The target was DNA-directed RNA polymerase subunit Rpo4 from a Thermoproteota archaeon.

Target sequence: MEEVKGSRRPISLPEAKEILDRVWSTREEEDLEITQRSIRDYVRRFSKINADKARKLVKFLVEEVGISEKHAIQLVNIVPLTRDEIRVFLFKDYPLLTGEKYDEILRALKAAIEAS

Starting minibinder sequence: SDWDELISMIENMIESTKDPEQKQELEEILAEAEEAKKNNASKAELIELGLKAIYIYFPEIFFANQ

Predicted starting complex, target first:
């Protein structure tokens, strides 16, 4: 990961899916090589929300909840739907997050998956 | 299984990659994925390893200003 620089931003799995769907939108199944098909199948299988909702949710989590972009992306990739699952990602770095903040995160995740 | 799909994807990437540095990086990710599978790692780790592999294999997709 040395190639990740300060001018580059990590992206979420839904955003990777959006990019690949767009790049490969005009190609027929047999035009994709085995590796390309594997990648497309992977991002489609594991992405749970659409990219637009993912971008908005990351922004909300960073700006309103106050967690890092890295943790926001983890939440958007996994879309945990219980407080206990959310705590797995956050409690080490954010031990003082209140129950109200966890409820806010949970509501946002549920809304994002419902709209997708 | 999800781990088998991830490992197969990385193996395909390694086979198709000609740049030796890129190939070495992908081999390291494969070893991590095999170890994580053996240790019953979480789906979060599976997804992170997959994105890491995709980033190494297709950096230009994530940097449209190339």
């Amino acid at each position: 990961m040395e190639e990740v620089k300060g001018s580059r931003r990590p992206i979420s799995l839904p955003e990777a899916k959006e990019i690949l769907d767009r790049v490969w939108s005009t190609r027929e199944e047999e035009d994709l090589e085995i590796t390309q098909r594997s990648i497309r199948d992977y991002v489609r299988r594991f992405s749970k929300i659409n990219a637009d909702k993912a971008r908005k949710l990351v922004k909300f989590l960073v700006e309103e909840v106050g967690i890092s972009e890295k943790h926001a992306i983890q939440l958007v990739n996994i879309v945990p739907l219980t407080r206990d699952e959310i705590r797995v990602f956050l409690f080490k770095d954010y031990p003082l997050l209140t129950g109200e903040k966890y409820d806010e995160i949970l509501r946002a995740l549920k809304a994002a998956i419902e709209a997708s | 299984s999800d781990w088998d799909e991830l490992i197969s994807m990385i193996e395909n990437m390694i086979e198709s990659t000609k740049d030796p540095e890129q190939k070495q990086e992908l081999e390291e990710i494969l070893a991590e994925a095999e170890e994580a599978k053996k240790n019953n790692a979480s789906k979060a780790e599976l997804i992170e390893l997959g994105l890491k592999a995709i980033y190494i294999y297709f950096p230009e997709i994530f940097f449209a200003n190339q």

All structures and changes in binding described here were predicted by computation, and none was measured.

The first candidate changed binder Leu6 to Gln and Met9 to Phe, which seemed to leave predicted affinity lower. Both helix 1 positions still lay against target Tyr42, and Gln6 added a hydrogen bond to it, but neighboring residues lost contacts with target Thr35, Arg45 and Phe46. Either the polar amide or the bulkier ring may have unsettled the helix. The starting design remained the current lead.

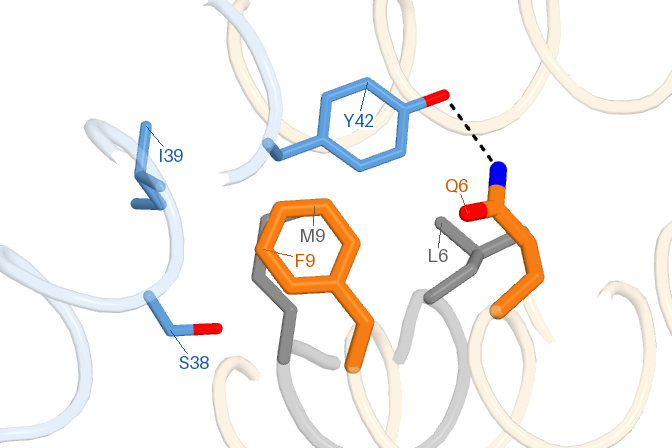
Leu6 to Gln and Met9 to Phe, with old side chains gray, new ones orange, and target Ser38, Ile39 and Tyr42 blue. These views use one predicted model apiece and draw its polar contacts as dashes; only those that persist from model to model count as bonds in the text.

The binder bearing Glu5 to Asp was predicted to engage the target about as tightly as the current lead. The shorter helix 1 side chain stopped packing against target Arg45 but preserved the salt bridge, suggesting that the extra length mattered little. It was not kept.

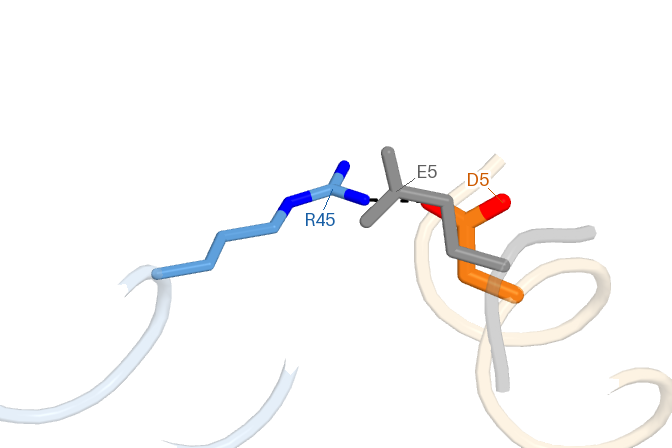
Glu5 to Asp beside target Arg45.

As for Ala44 to Lys, Ile54 to Val and Tyr57 to Pro, all in helix 3, modelled binding ended up far worse. Lys44 lost target Ile78, Val54 retained its partners, and Pro57 only grazed target Thr35 and Ile39, where the tyrosine had rested. Proline also disrupts helices, making it a plausible cause, although the three were tested and discarded together.

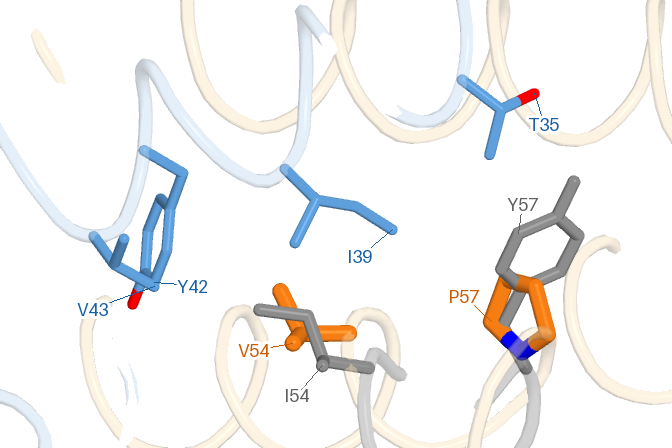
Ile54 to Val and Tyr57 to Pro near target Thr35, Ile39 and Tyr42.

After Asp2 to Glu, computed binding remained comparable. Either acid at the start of helix 1 formed a salt bridge with target Arg45 and lay against target Phe46, so the site apparently tolerated both lengths. The current lead stood.

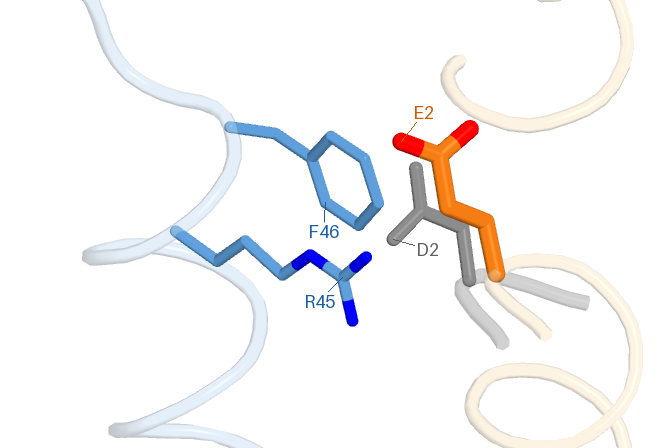
Asp2 to Glu with target Arg45 and Phe46.

In silico, Gly50 to Lys lowered affinity sharply. The helix 3 glycine had scarcely touched target Tyr42. Lysine packed against that ring, but helix 1 lost packing with target Ser38, Arg45 and Phe46. A long side chain here probably crowded the interface, and glycine was retained.

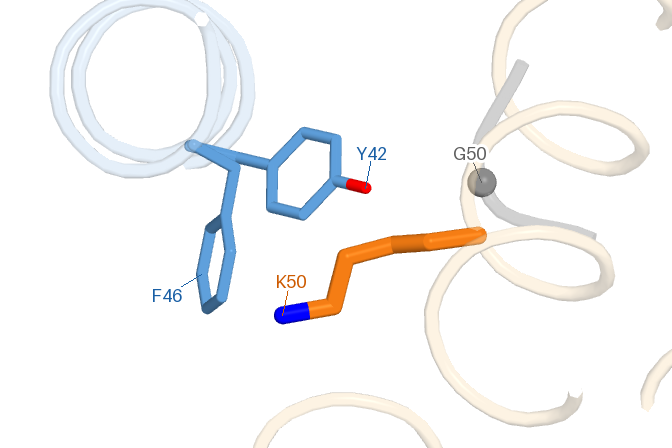
Gly50 to Lys near target Tyr42 and Phe46.

Tyr55 to Gln appeared to improve predicted binding. The helix 3 tyrosine had made no steady target contact, and glutamine only brushed target Ile11, which hardly explained the gain. The helix may have settled differently: binder Phe58 reached target Leu20, and binder Ile61 exchanged target Ile19 for Val23, although binder Ile47 lost some contacts. This candidate became the current lead.

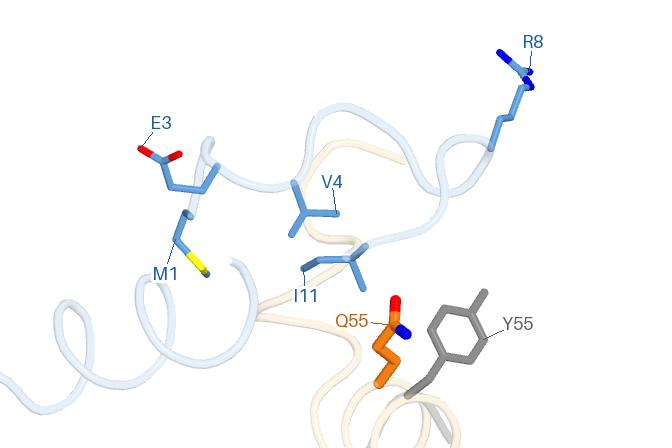
Tyr55 to Gln with target Val4, Arg8 and Ile11.

Asn65 to Gln seemed to leave predicted affinity where it was. At the end of helix 3, the longer amide reached target Ile19, whereas asparagine had lacked a steady partner. The added contact brought no evident benefit, and the substitution was dropped.

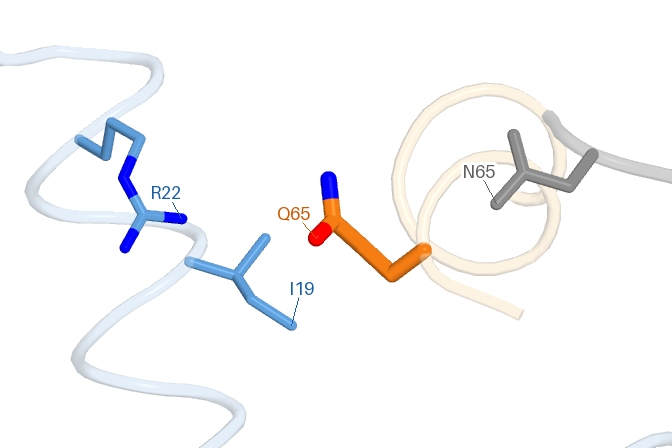
Asn65 to Gln near target Ile19 and Arg22, with the old binder laid onto the new pose.

The binder bearing Asn12 to Leu and Met13 to Ile engaged the target about as tightly as the current lead in the model. In helix 1, Leu12 kept the backbone hydrogen bond and packing with target Thr35 and added target Ile34. Ile13, like methionine, met target Thr35 and Ile39. This patch seemed to accept different hydrophobic shapes, but neither substitution was adopted.

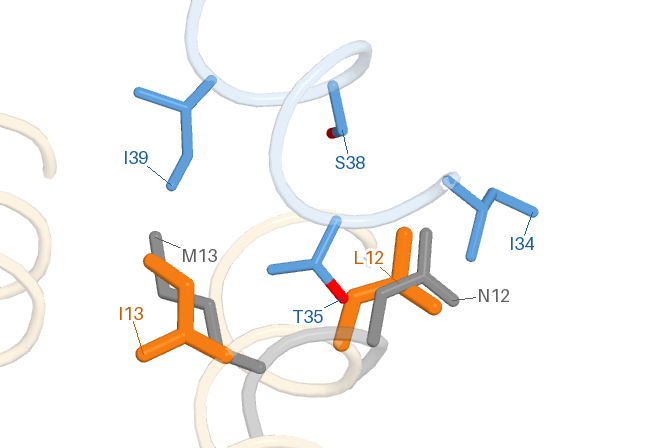
Asn12 to Leu and Met13 to Ile beside target Ile34, Thr35, Ser38 and Ile39.

With Lys43 to Gln and Leu51 to Met in helix 3, predicted binding ended up better. Binder Lys43 had sat close to target Lys48, and glutamine replaced that pairing of like charges with a hydrogen bond. Met51 preserved leucine's packing against target Leu13 and gained a backbone hydrogen bond to target Tyr42. Reduced repulsion, methionine's flexibility or both could have helped. Both substitutions entered the current lead.

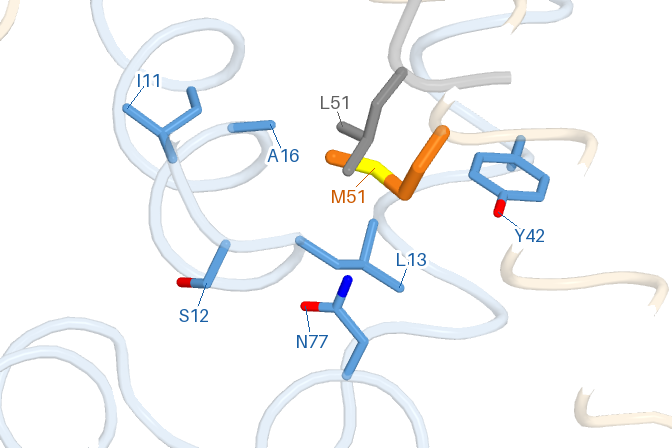
Leu51 to Met among target Ile11, Leu13, Ala16 and Tyr42.

Following Asn12 to Leu and Ser16 to Lys in helix 1, modelled binding remained comparable. Lys16 formed a salt bridge with target Glu33 and packed against target Thr35, which serine had only skimmed. Leu12, however, could not supply asparagine's hydrogen bond to target Ser38. Gains and losses may have cancelled, and the pair was set aside.

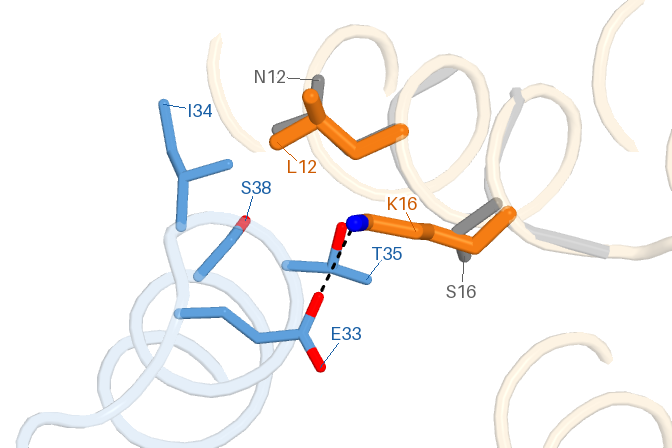
Asn12 to Leu and Ser16 to Lys with target Glu33, Ile34, Thr35 and Ser38.

In silico, Ser8 to Arg and Phe63 to Ala did little to alter affinity. Binder position 8, in helix 1, had no steady target contact in either form. In helix 3, alanine gave up the ring's packing against target Arg8 and just brushed target Ser7, suggesting that the ring was dispensable. The current lead was unchanged.

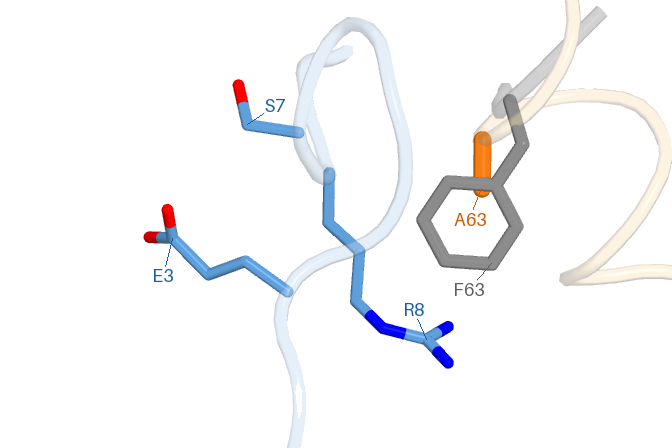
Phe63 to Ala near target Glu3, Ser7 and Arg8.

Phe58 to Leu and Ala64 to Glu, both in helix 3, appeared to have little effect on computed binding. Leucine maintained phenylalanine's contacts with target Trp24 and Ile39, so an aliphatic side chain seemed sufficient. Glu64 made only glancing contact with target Arg8, from a position previously without a steady partner. Neither was carried forward.

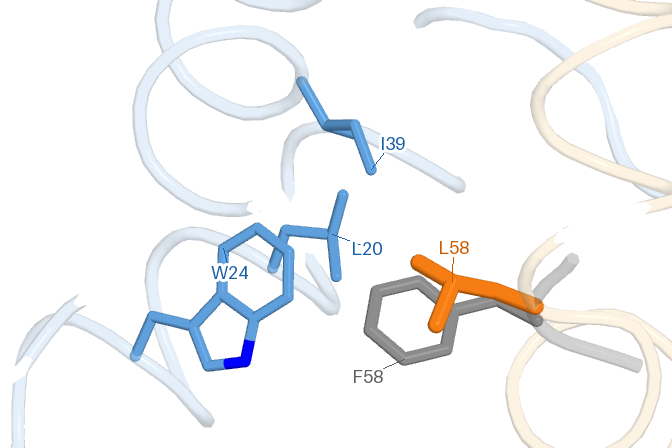
Phe58 to Leu beside target Leu20, Trp24 and Ile39.

Together, Asn12 to Leu, Phe58 to Ile and Pro59 to Ala seemed to leave predicted affinity about level. Leu12 again gave up the hydrogen bond to target Ser38, and Ala59 barely reached target Arg8. Binder position 58 moved from target Trp24 and Ile39 to Ile11, Ala16 and Leu20, perhaps an even trade between hydrophobic surfaces. The candidate was not adopted.

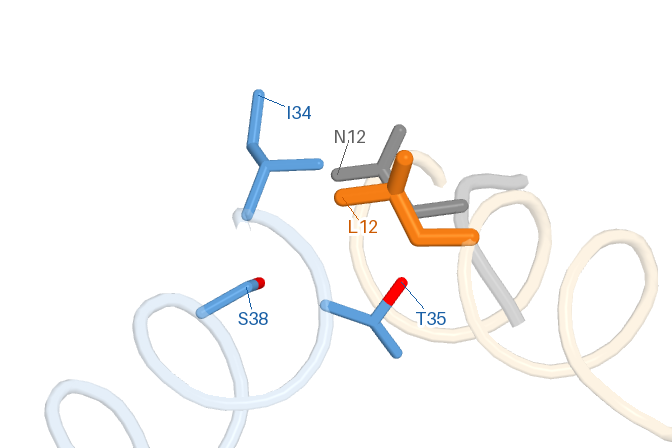
Asn12 to Leu with target Ile34, Thr35 and Ser38.

The binder bearing Asp2 to Glu, Glu48 to Ala and Gly50 to Ser was predicted to engage the target far less tightly than the current lead, and was rejected. Position 2 lost its salt bridge with target Arg45, and position 48, in helix 3, lost its packing against target Gln74 and Ile78. Ser50 packed against target Tyr42 and hydrogen-bonded to it, while binder Gln43 and Leu46 lost target Phe46. Since Asp2 to Glu alone had been tolerated, truncation at 48 or crowding at 50 seemed the likelier cause.

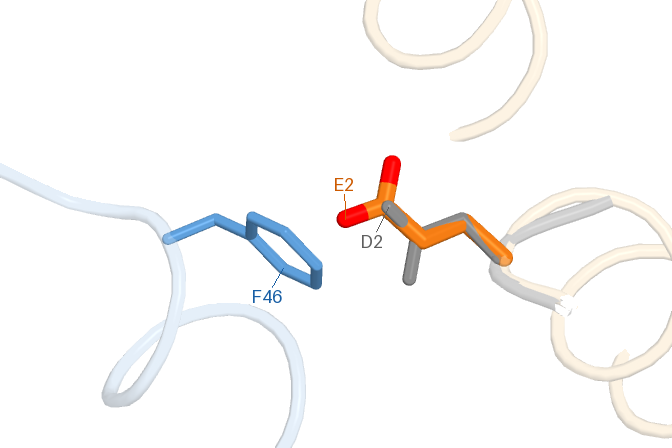
Asp2 to Glu near target Phe46, with the old binder laid onto the new pose.

As for Ile54 to Leu, the binder was expected to bind about as well as before. Both isomers packed from helix 3 against target Ile39 and Tyr42, suggesting that branching mattered little. Binder Phe62 gained a hydrogen bond between its backbone and that of target Ile11 but lost its packing there. Isoleucine stayed.

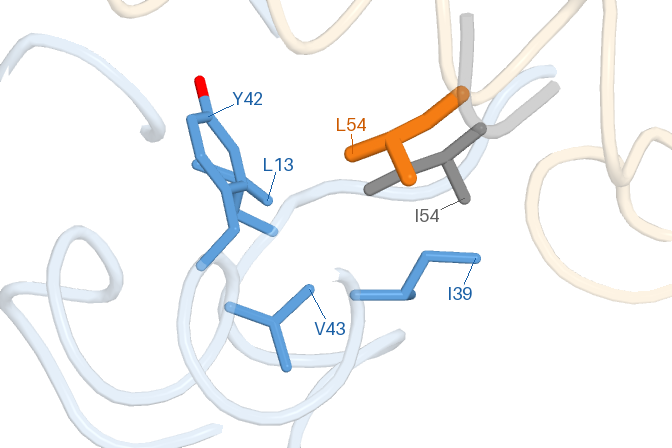
Ile54 to Leu among target Leu13, Ile39, Tyr42 and Val43.

After Gln22 to Asp, Phe62 to Leu and Phe63 to Ala, predicted binding improved. Binder position 22, in helix 2, had no steady target contact before or after. Removing the helix 3 rings cost their packing against target Arg8, Pro10 and Ile11, and Leu62 only grazed target Ile19. Binder Phe58, however, gained target Ile11, Ala16 and Ile19, so smaller neighbors may have let it seat better. No single substitution could be credited, and all three were kept.

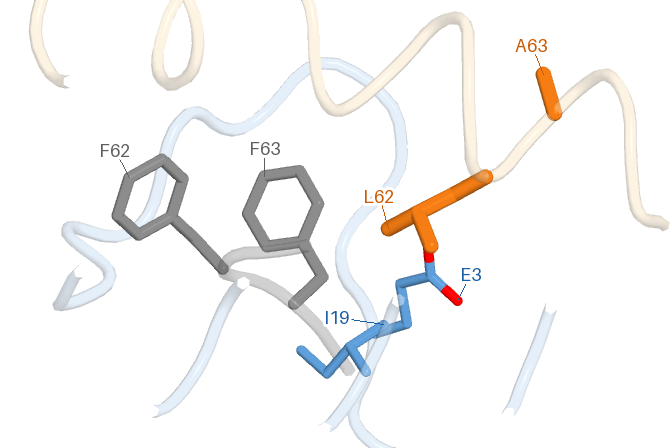
Phe62 to Leu and Phe63 to Ala near target Glu3 and Ile19, with the old binder laid onto the new pose.

That candidate was the best overall, with a confidently modelled interface and far better predicted binding than the start. It carried Gln22 to Asp, Lys43 to Gln, Leu51 to Met, Tyr55 to Gln, Phe62 to Leu and Phe63 to Ala.

Final sequence: SDWDELISMIENMIESTKDPEDKQELEEILAEAEEAKKNNASQAELIELGMKAIQIYFPEILAANQ

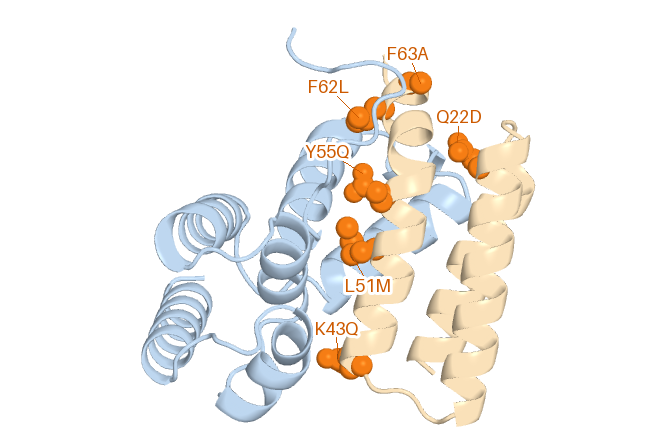
The final complex, with the target pale blue, the binder pale orange and side chains that differ from the start as orange spheres.

The predictions favored a binder with a largely hydrophobic face on helix 3. Its Ile47 lay against target Phe46, Asn77 and Ile78, its Met51 against target Ile11 and Leu13, its Ile54 against target Ile39 and Tyr42, and its Tyr57 against target Thr35 and Ile39. Further along, binder Phe58 and Ile61 covered the nonpolar surface around target Ala16, Ile19, Leu20 and Trp24. From helix 1, Leu6, Met9 and Met13 completed the packing around target Ile39 and Tyr42.

Around this core, the predictions favored polar side chains: an acid at binder position 2 for target Arg45, Glu48 for a hydrogen bond to target Gln74, and Gln55, which in the final model hydrogen-bonded to the backbone of target Arg9 and Ile11. A neutral residue at binder position 43, near target Lys48, and smaller residues at 62 and 63 were also favored, though only in combinations.

The clearest thing to avoid was lysine in place of binder Gly50, where target Tyr42 seemed to leave little room. Serine there, proline at 57, alanine at 48, and glutamine at 6 with phenylalanine at 9 were also suspect, each having appeared in a combination with weaker predicted binding.